Minibinder variants against a bacterial DUF4143 domain-containing protein

Target sequence: MNTINAYMSYLEDAFIIKKALRYDVKGRKYINTPQKYYYSDLGLRNARLNFRQQEESHLMENAIYNELIMRGFNVDVGVVEIRDGYKRIQTEVDFVCNIGSKRYYIQSALNLNTPEKTIQESRSLNHINDNFKKIIIVKDYIKPWITEDGILIVGIIDFLLDADCIDK

Starting binder: MEEVLVSLTTALKILSKYEIFKDFLKGDDSFSEKIKKFIRENKDLKIGIMILILSGKKLGKPVKLTPEQKKMLDEFVRLVKEVESE

All structures and binding effects here are model predictions, and experiments might show otherwise.

Round 1. When tyrosine is introduced in place of the binder's Ile51, in helix 4, the predicted complex is weaker. Isoleucine rests against the target's Leu59, Met60 and Ile156, whereas the variant cannot be placed reliably on the target. A large ring with a polar tip probably fits this hydrophobic patch poorly. The starting design remains the running best.

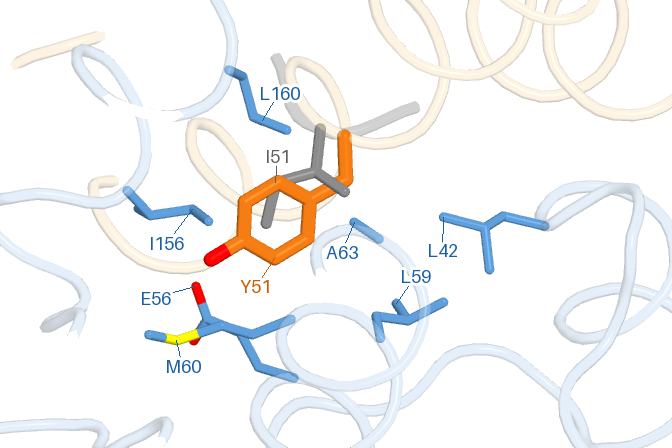
Tyrosine (orange) in place of Ile51 (gray), with target residues in blue, including Leu59, Met60 and Ile156. These views use one predicted model apiece and draw its polar contacts as dashes; some don't hold up in repeat predictions, and the text doesn't count them.

Round 2. With threonine in place of Asp44, in helix 4, the binder's modelled grip is looser than before. Aspartate forms a salt bridge with the target's Lys139, despite lying near the like-charged target residue Glu56. The variant's binding geometry is uncertain, but losing the charge pair may explain the drop. Asp44 stays.

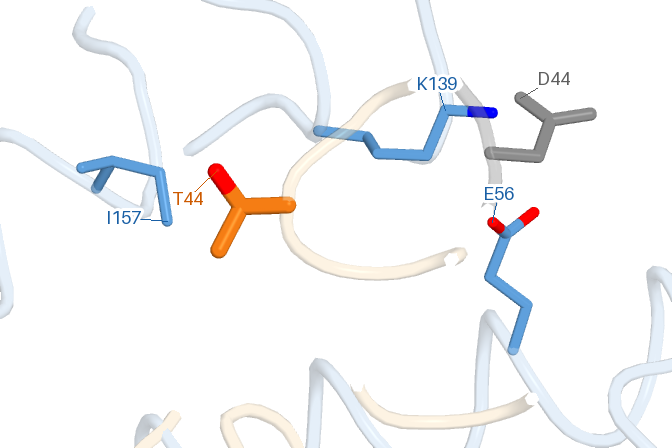
Threonine in place of Asp44, overlaid on the earlier pose, with target Glu56, Lys139 and Ile157.

Round 3. Threonine in place of Asp44 and glutamate in place of Leu52, both in helix 4: a worse predicted binder. No dependable arrangement emerges. Leucine lies against the target's Leu42, an unpromising partner for a charge, but the threonine is unfavorable alone, so the glutamate's share is unknown. Neither is kept.

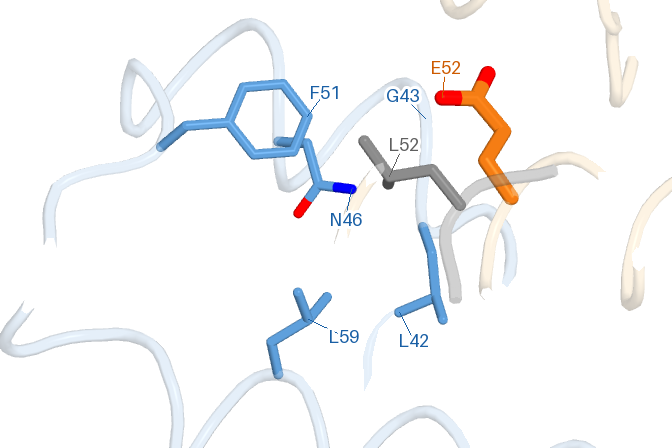
Glutamate in place of Leu52, with target residues including Leu42, Phe51 and Leu59.

Round 4. The variant with methionine in place of Ile47, set against the running best, is expected to be an equivalent binder. This helix 4 side chain still leans on the target's Lys139 and now reaches its Ile157, while binder Val6 meets target Leu44. A flexible hydrophobic substitute seems tolerated without offering an advantage, and Ile47 stays.

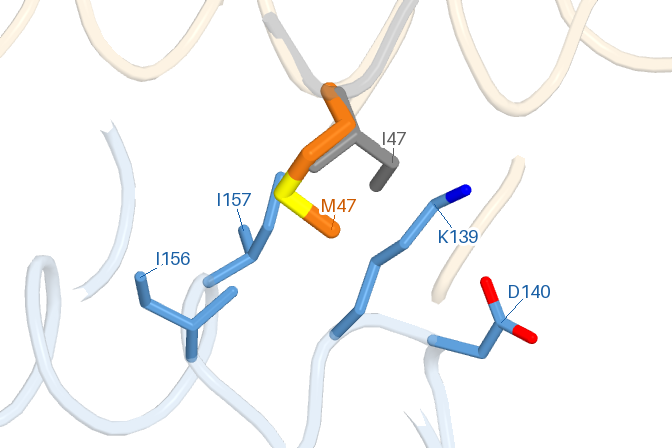
Methionine in place of Ile47, with target Lys139, Asp140, Ile156 and Ile157.

Round 5. When tryptophan is introduced in place of Met50, in the binder's helix 4, the computed complex is weaker. Methionine sits against the target's Ile157, and the variant has no well-defined position on the target. The rigid indole may be too bulky for a space that suits a flexible chain. Met50 is retained.

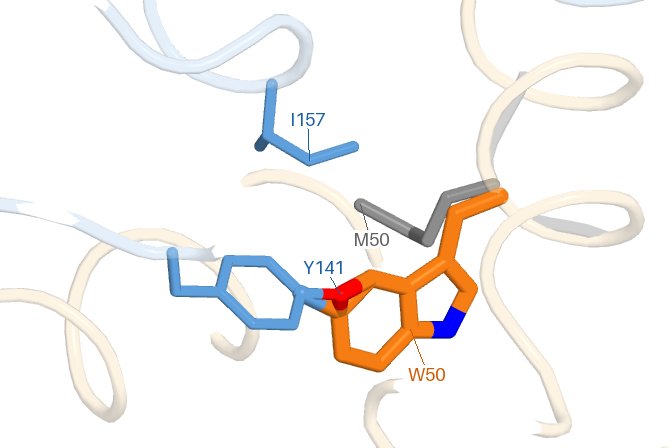
Tryptophan in place of Met50, with target Tyr141 and Ile157.

Round 6. With aspartate in place of Val6, in the loop before helix 1, the binder's predicted grip is tighter than before. Both residues only graze the target's Asp41 and Gly43, so the contacts do not explain the gain. Asp6 enters the running best.

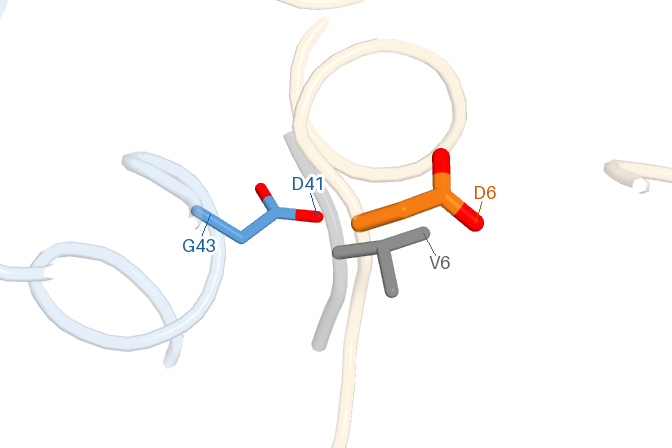
Aspartate in place of Val6, with target Asp41 and Gly43.

Round 7. Proline in place of Asp44: a far worse binder in the prediction. Aspartate touches the target's Glu56 and pairs with its Lys139, while the variant's placement is unreliable. Proline removes the charge and also lacks a backbone NH, so it may distort helix 4, which could explain a larger penalty than threonine's. The mutation is dropped.

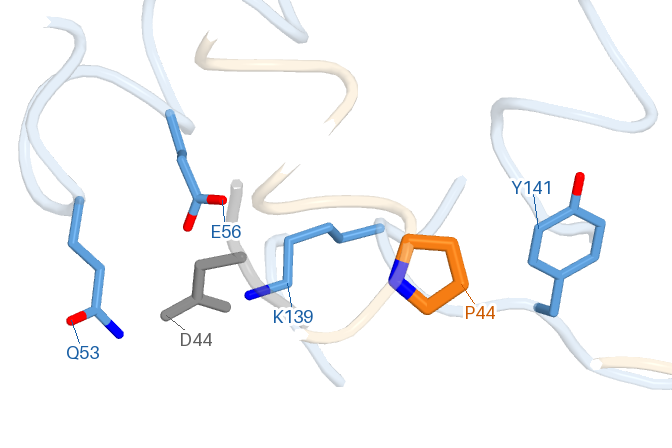
Proline in place of Asp44, overlaid on the earlier pose, with target Gln53, Glu56, Lys139 and Tyr141.

Round 8. The variant with asparagine in place of Gly48, set against the running best, is predicted to be a far stronger binder. Glycine scarcely reaches the target's Phe51 and Leu59, whereas asparagine fits against both and hydrogen-bonds to target Lys139. It plausibly fills a gap beside helix 4 while supplying a polar partner. Binder Ser7 trades hydrogen bonds to target Asp41 and Gly43 for contact with Leu42, and binder Ile47 reaches target Ile157. The salt bridge from binder Asp44 disappears, so it seems dispensable here. Asn48 is carried forward.

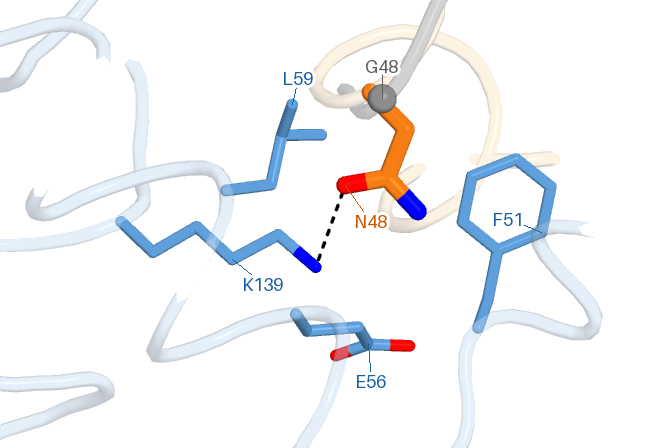
Asparagine in place of Gly48, with target Phe51, Glu56, Leu59 and Lys139.

Round 9. When glutamate is introduced in place of Leu5, in the binder's opening loop, the modelled complex is about as tight as before. Leucine skims the target's Asp41, Gly43 and Leu44. Glutamate hydrogen-bonds to that Leu44, but backbone to backbone, which makes no direct use of its charge. Leu5 stays.

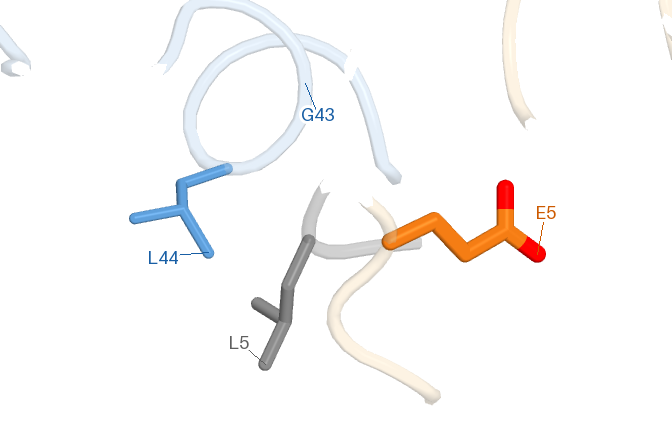
Glutamate in place of Leu5, with target Gly43 and Leu44.

Round 10. With valine in place of Leu52, the binder's computed grip is looser than before. In the running best, leucine only brushes the target's Leu42 and Leu59. Valine settles against the latter, and binder Ser7 exchanges its packing on target Leu42 for hydrogen bonds along Asp41 to Gly43. These contacts do not readily explain the loss, though valine's lower helix propensity may matter. Leu52 stays.

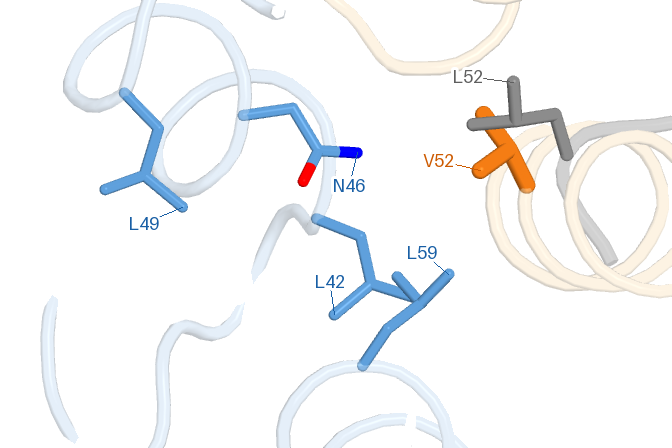
Valine in place of Leu52, with target Leu42, Asn46, Leu49 and Leu59.

Round 11. Serine in place of Lys46 and arginine in place of Lys58, both in helix 4: a better predicted binder. Lys46 has no lasting partner, whereas serine hydrogen-bonds to the target's Tyr141. Arginine keeps Lys58's salt bridge to target Glu67 and contact with Met70, but has neither its close approach to the target's like-charged Arg71 nor its hydrogen bond to the Leu160 backbone. Binder Lys43 also gains contact with target Asp140 and Tyr141. Either mutation could account for the improvement, and both join the running best.

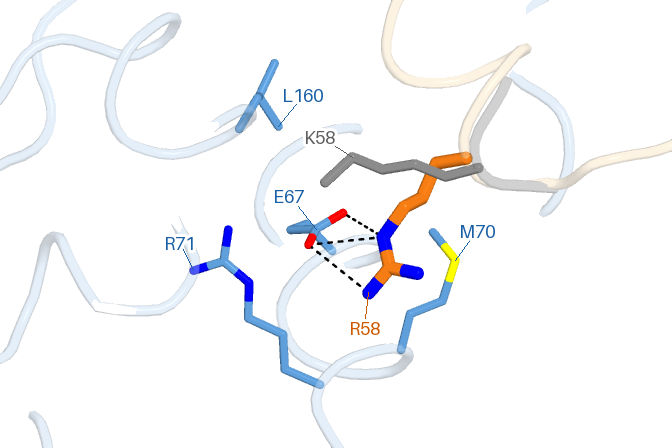
Arginine in place of Lys58, with target Glu67, Met70, Arg71 and Leu160.

Round 12. The variant with isoleucine in place of Glu2, set against the running best, is modelled as an equivalent binder. Glutamate, in the opening loop, hardly meets the target's Ala47, and isoleucine finds no consistent contact. The position appears peripheral, and Glu2 stays.

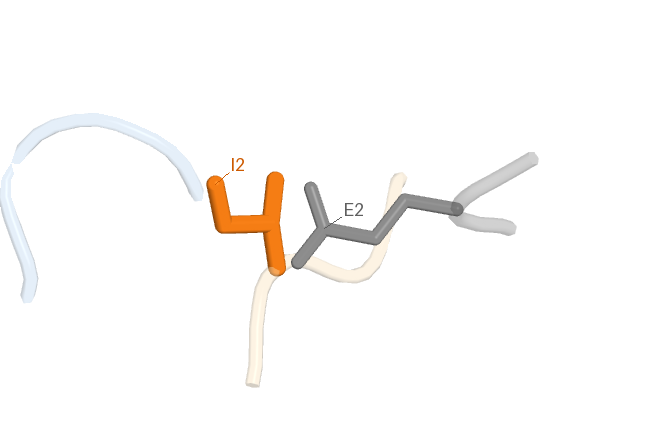
Isoleucine in place of Glu2, with the old binder overlaid on the new pose and no target residue near enough to draw.

Round 13. When valine is introduced in place of the binder's Ile51, the predicted strength of the complex is essentially no different. Valine keeps the target's Leu59 and Ile156 as neighbors and exchanges Met60 for Leu160. Binder Asp44 gains a backbone hydrogen bond to target Lys139, while binder Ser46 loses its bond to target Tyr141. The patch seems to accept a smaller aliphatic group more readily than tyrosine. Ile51 is retained.

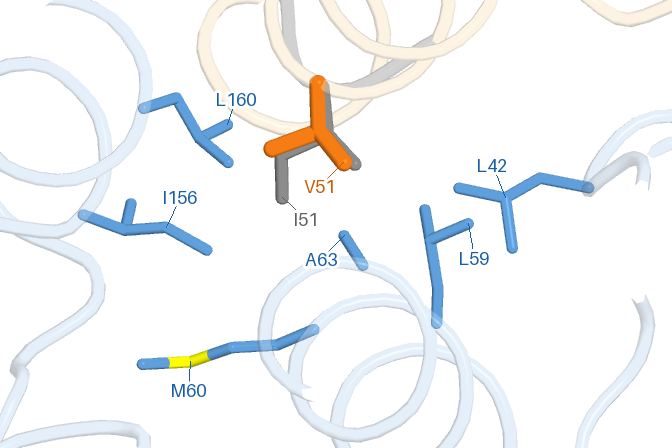
Valine in place of Ile51, with target residues including Leu59, Met60, Ile156 and Leu160.

Round 14. With valine in place of Arg58, the binder's expected grip is far looser than before. Valine still touches the target's Met70 but loses both the packing and the salt bridge with its Glu67, and binder Ser46 lets go of target Tyr141. A long, positive side chain appears important here, and Arg58 stays.

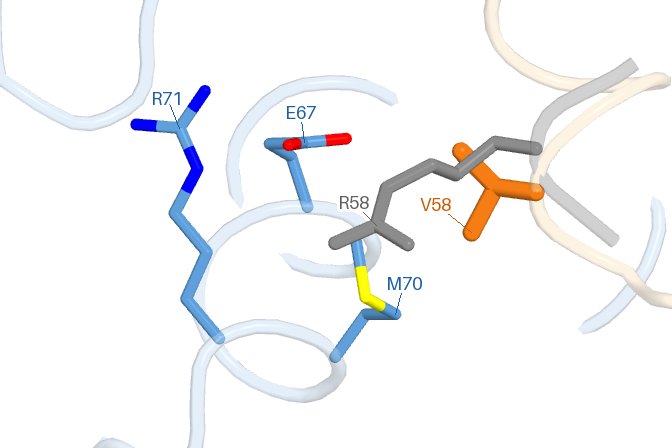
Valine in place of Arg58, with target Glu67, Met70 and Arg71.

Round 15. Leucine in place of Val4, in the binder's opening loop: no appreciable change in predicted binding. Either side chain rests on the target's Leu44, which seems equally suited to both aliphatic groups. A new contact between binder Lys17 and target Leu49 brings no evident benefit. Val4 stays.

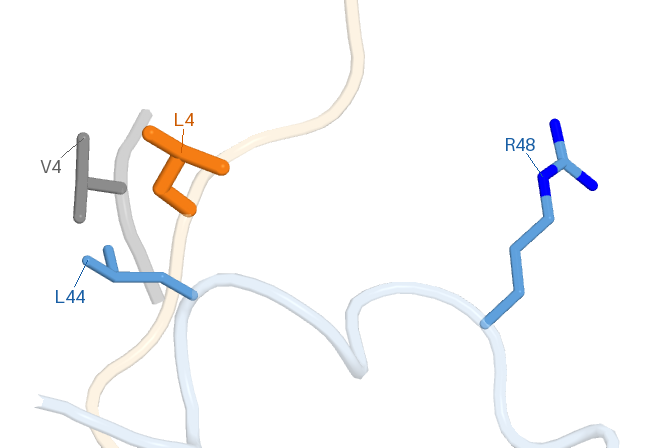
Leucine in place of Val4, with target Leu44 and Arg48.

Round 16. The variant with serine in place of Leu5 and threonine in place of the binder's Leu59, set against the running best, is computed to bind about equally well. Serine makes a main-chain hydrogen bond with target Leu44, and position 59, in helix 4, shifts from target Asp41 to Met70. The target's Tyr141 swaps binder partners, from Ser46 and Val80 to Ile39 and Val83. Gains and losses may cancel, and neither mutation is kept.

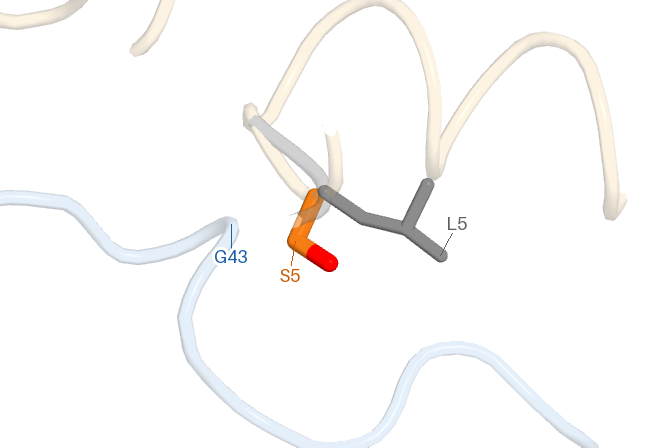
Serine in place of Leu5, with target Gly43.

Round 17. When histidine is introduced in place of the binder's Arg58, the predicted complex is weaker. Histidine keeps contact with the target's Met70 but offers its Glu67 a hydrogen bond instead of a salt bridge. Binder Ser46 and Lys61 also lose their respective links to target Tyr141 and Asp41. Shorter and mostly neutral, histidine probably replaces arginine only partly, though better than valine does. Arg58 stays.

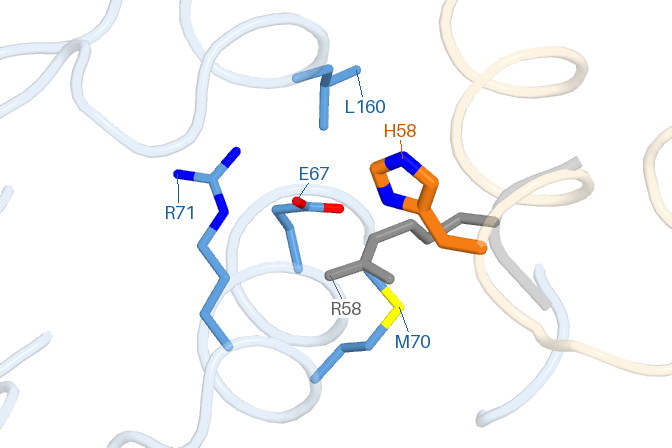
Histidine in place of Arg58, with target Glu67, Met70, Arg71 and Leu160.

Round 18. With tyrosine in place of Ile47 and glutamine in place of Glu84, the binder's modelled grip is far looser than before. Tyrosine keeps the target's Lys139 as a neighbor but leaves Asp140 and Tyr141 for Glu56 and Ile156. In helix 5, glutamine only skirts target Tyr141 and Ile157, where glutamate sits closely. Binder Lys43 also loses its hold on target Asp140 and Tyr141. Disengagement from this target loop may explain the drop, but the mutations' effects cannot be separated. Neither is kept.

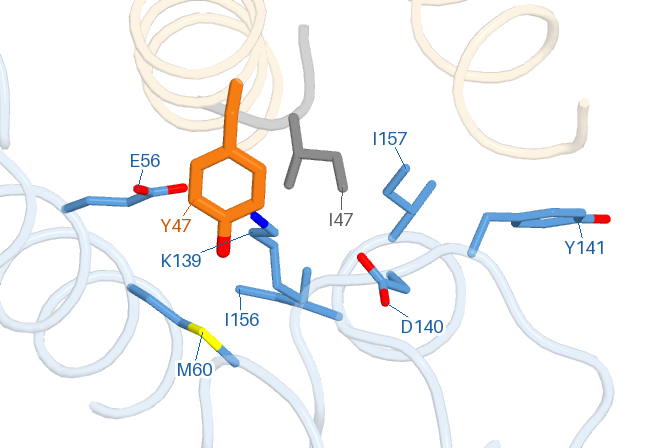
Tyrosine in place of Ile47, with target residues including Glu56, Lys139, Asp140, Tyr141 and Ile156.

The overall best is the design from round 11, predicted to bind far better than the start and modelled with a confident interface. It carries aspartate in place of Val6, serine in place of Lys46, asparagine in place of Gly48 and arginine in place of Lys58.

Final binder: MEEVLDSLTTALKILSKYEIFKDFLKGDDSFSEKIKKFIRENKDLSINIMILILSGKRLGKPVKLTPEQKKMLDEFVRLVKEVESE

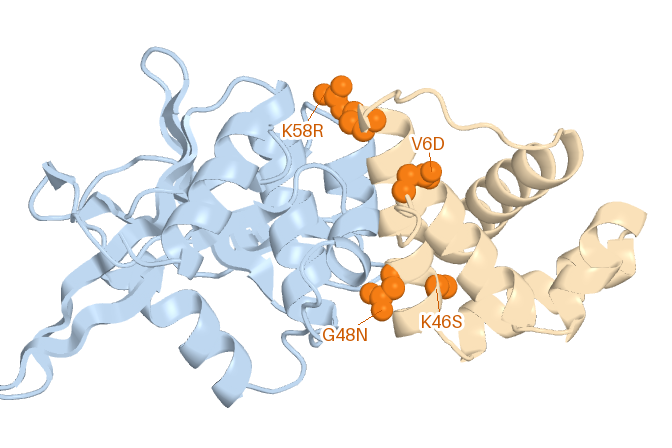
The whole final complex, with the target pale blue, the binder pale orange and side chains that differ from the start as orange spheres.

The predictions favor an interface carried by the binder's helix 4, with nonaromatic hydrophobic side chains at its center. Isoleucine or valine suits position 51, against target Leu59 and Ile156. Methionine suits position 50, against target Ile157, and leucine is preferred at 52. Binder Leu54 covers target Leu160 and Leu161, though no variant tests it.

Around this center, the predictions favor specific polar partners: asparagine at 48 for the target's Lys139, and a long, positive side chain such as arginine at 58 for its Glu67. The target's loop from Lys139 to Tyr141 is held by binder Lys43, Ser46, Ile47, Val80 and Glu84, although methionine also serves at 47 and the Ser46 hydrogen bond can vanish without a net penalty. The binder's opening loop tolerates the changes tried at 2, 4 and 5, and favors aspartate at 6 for reasons that remain unclear.

The predictions disfavor tryptophan at 50, tyrosine at 51, valine at 52, threonine or especially proline at 44, histidine or especially valine at 58, and tyrosine at 47 combined with glutamine at 84.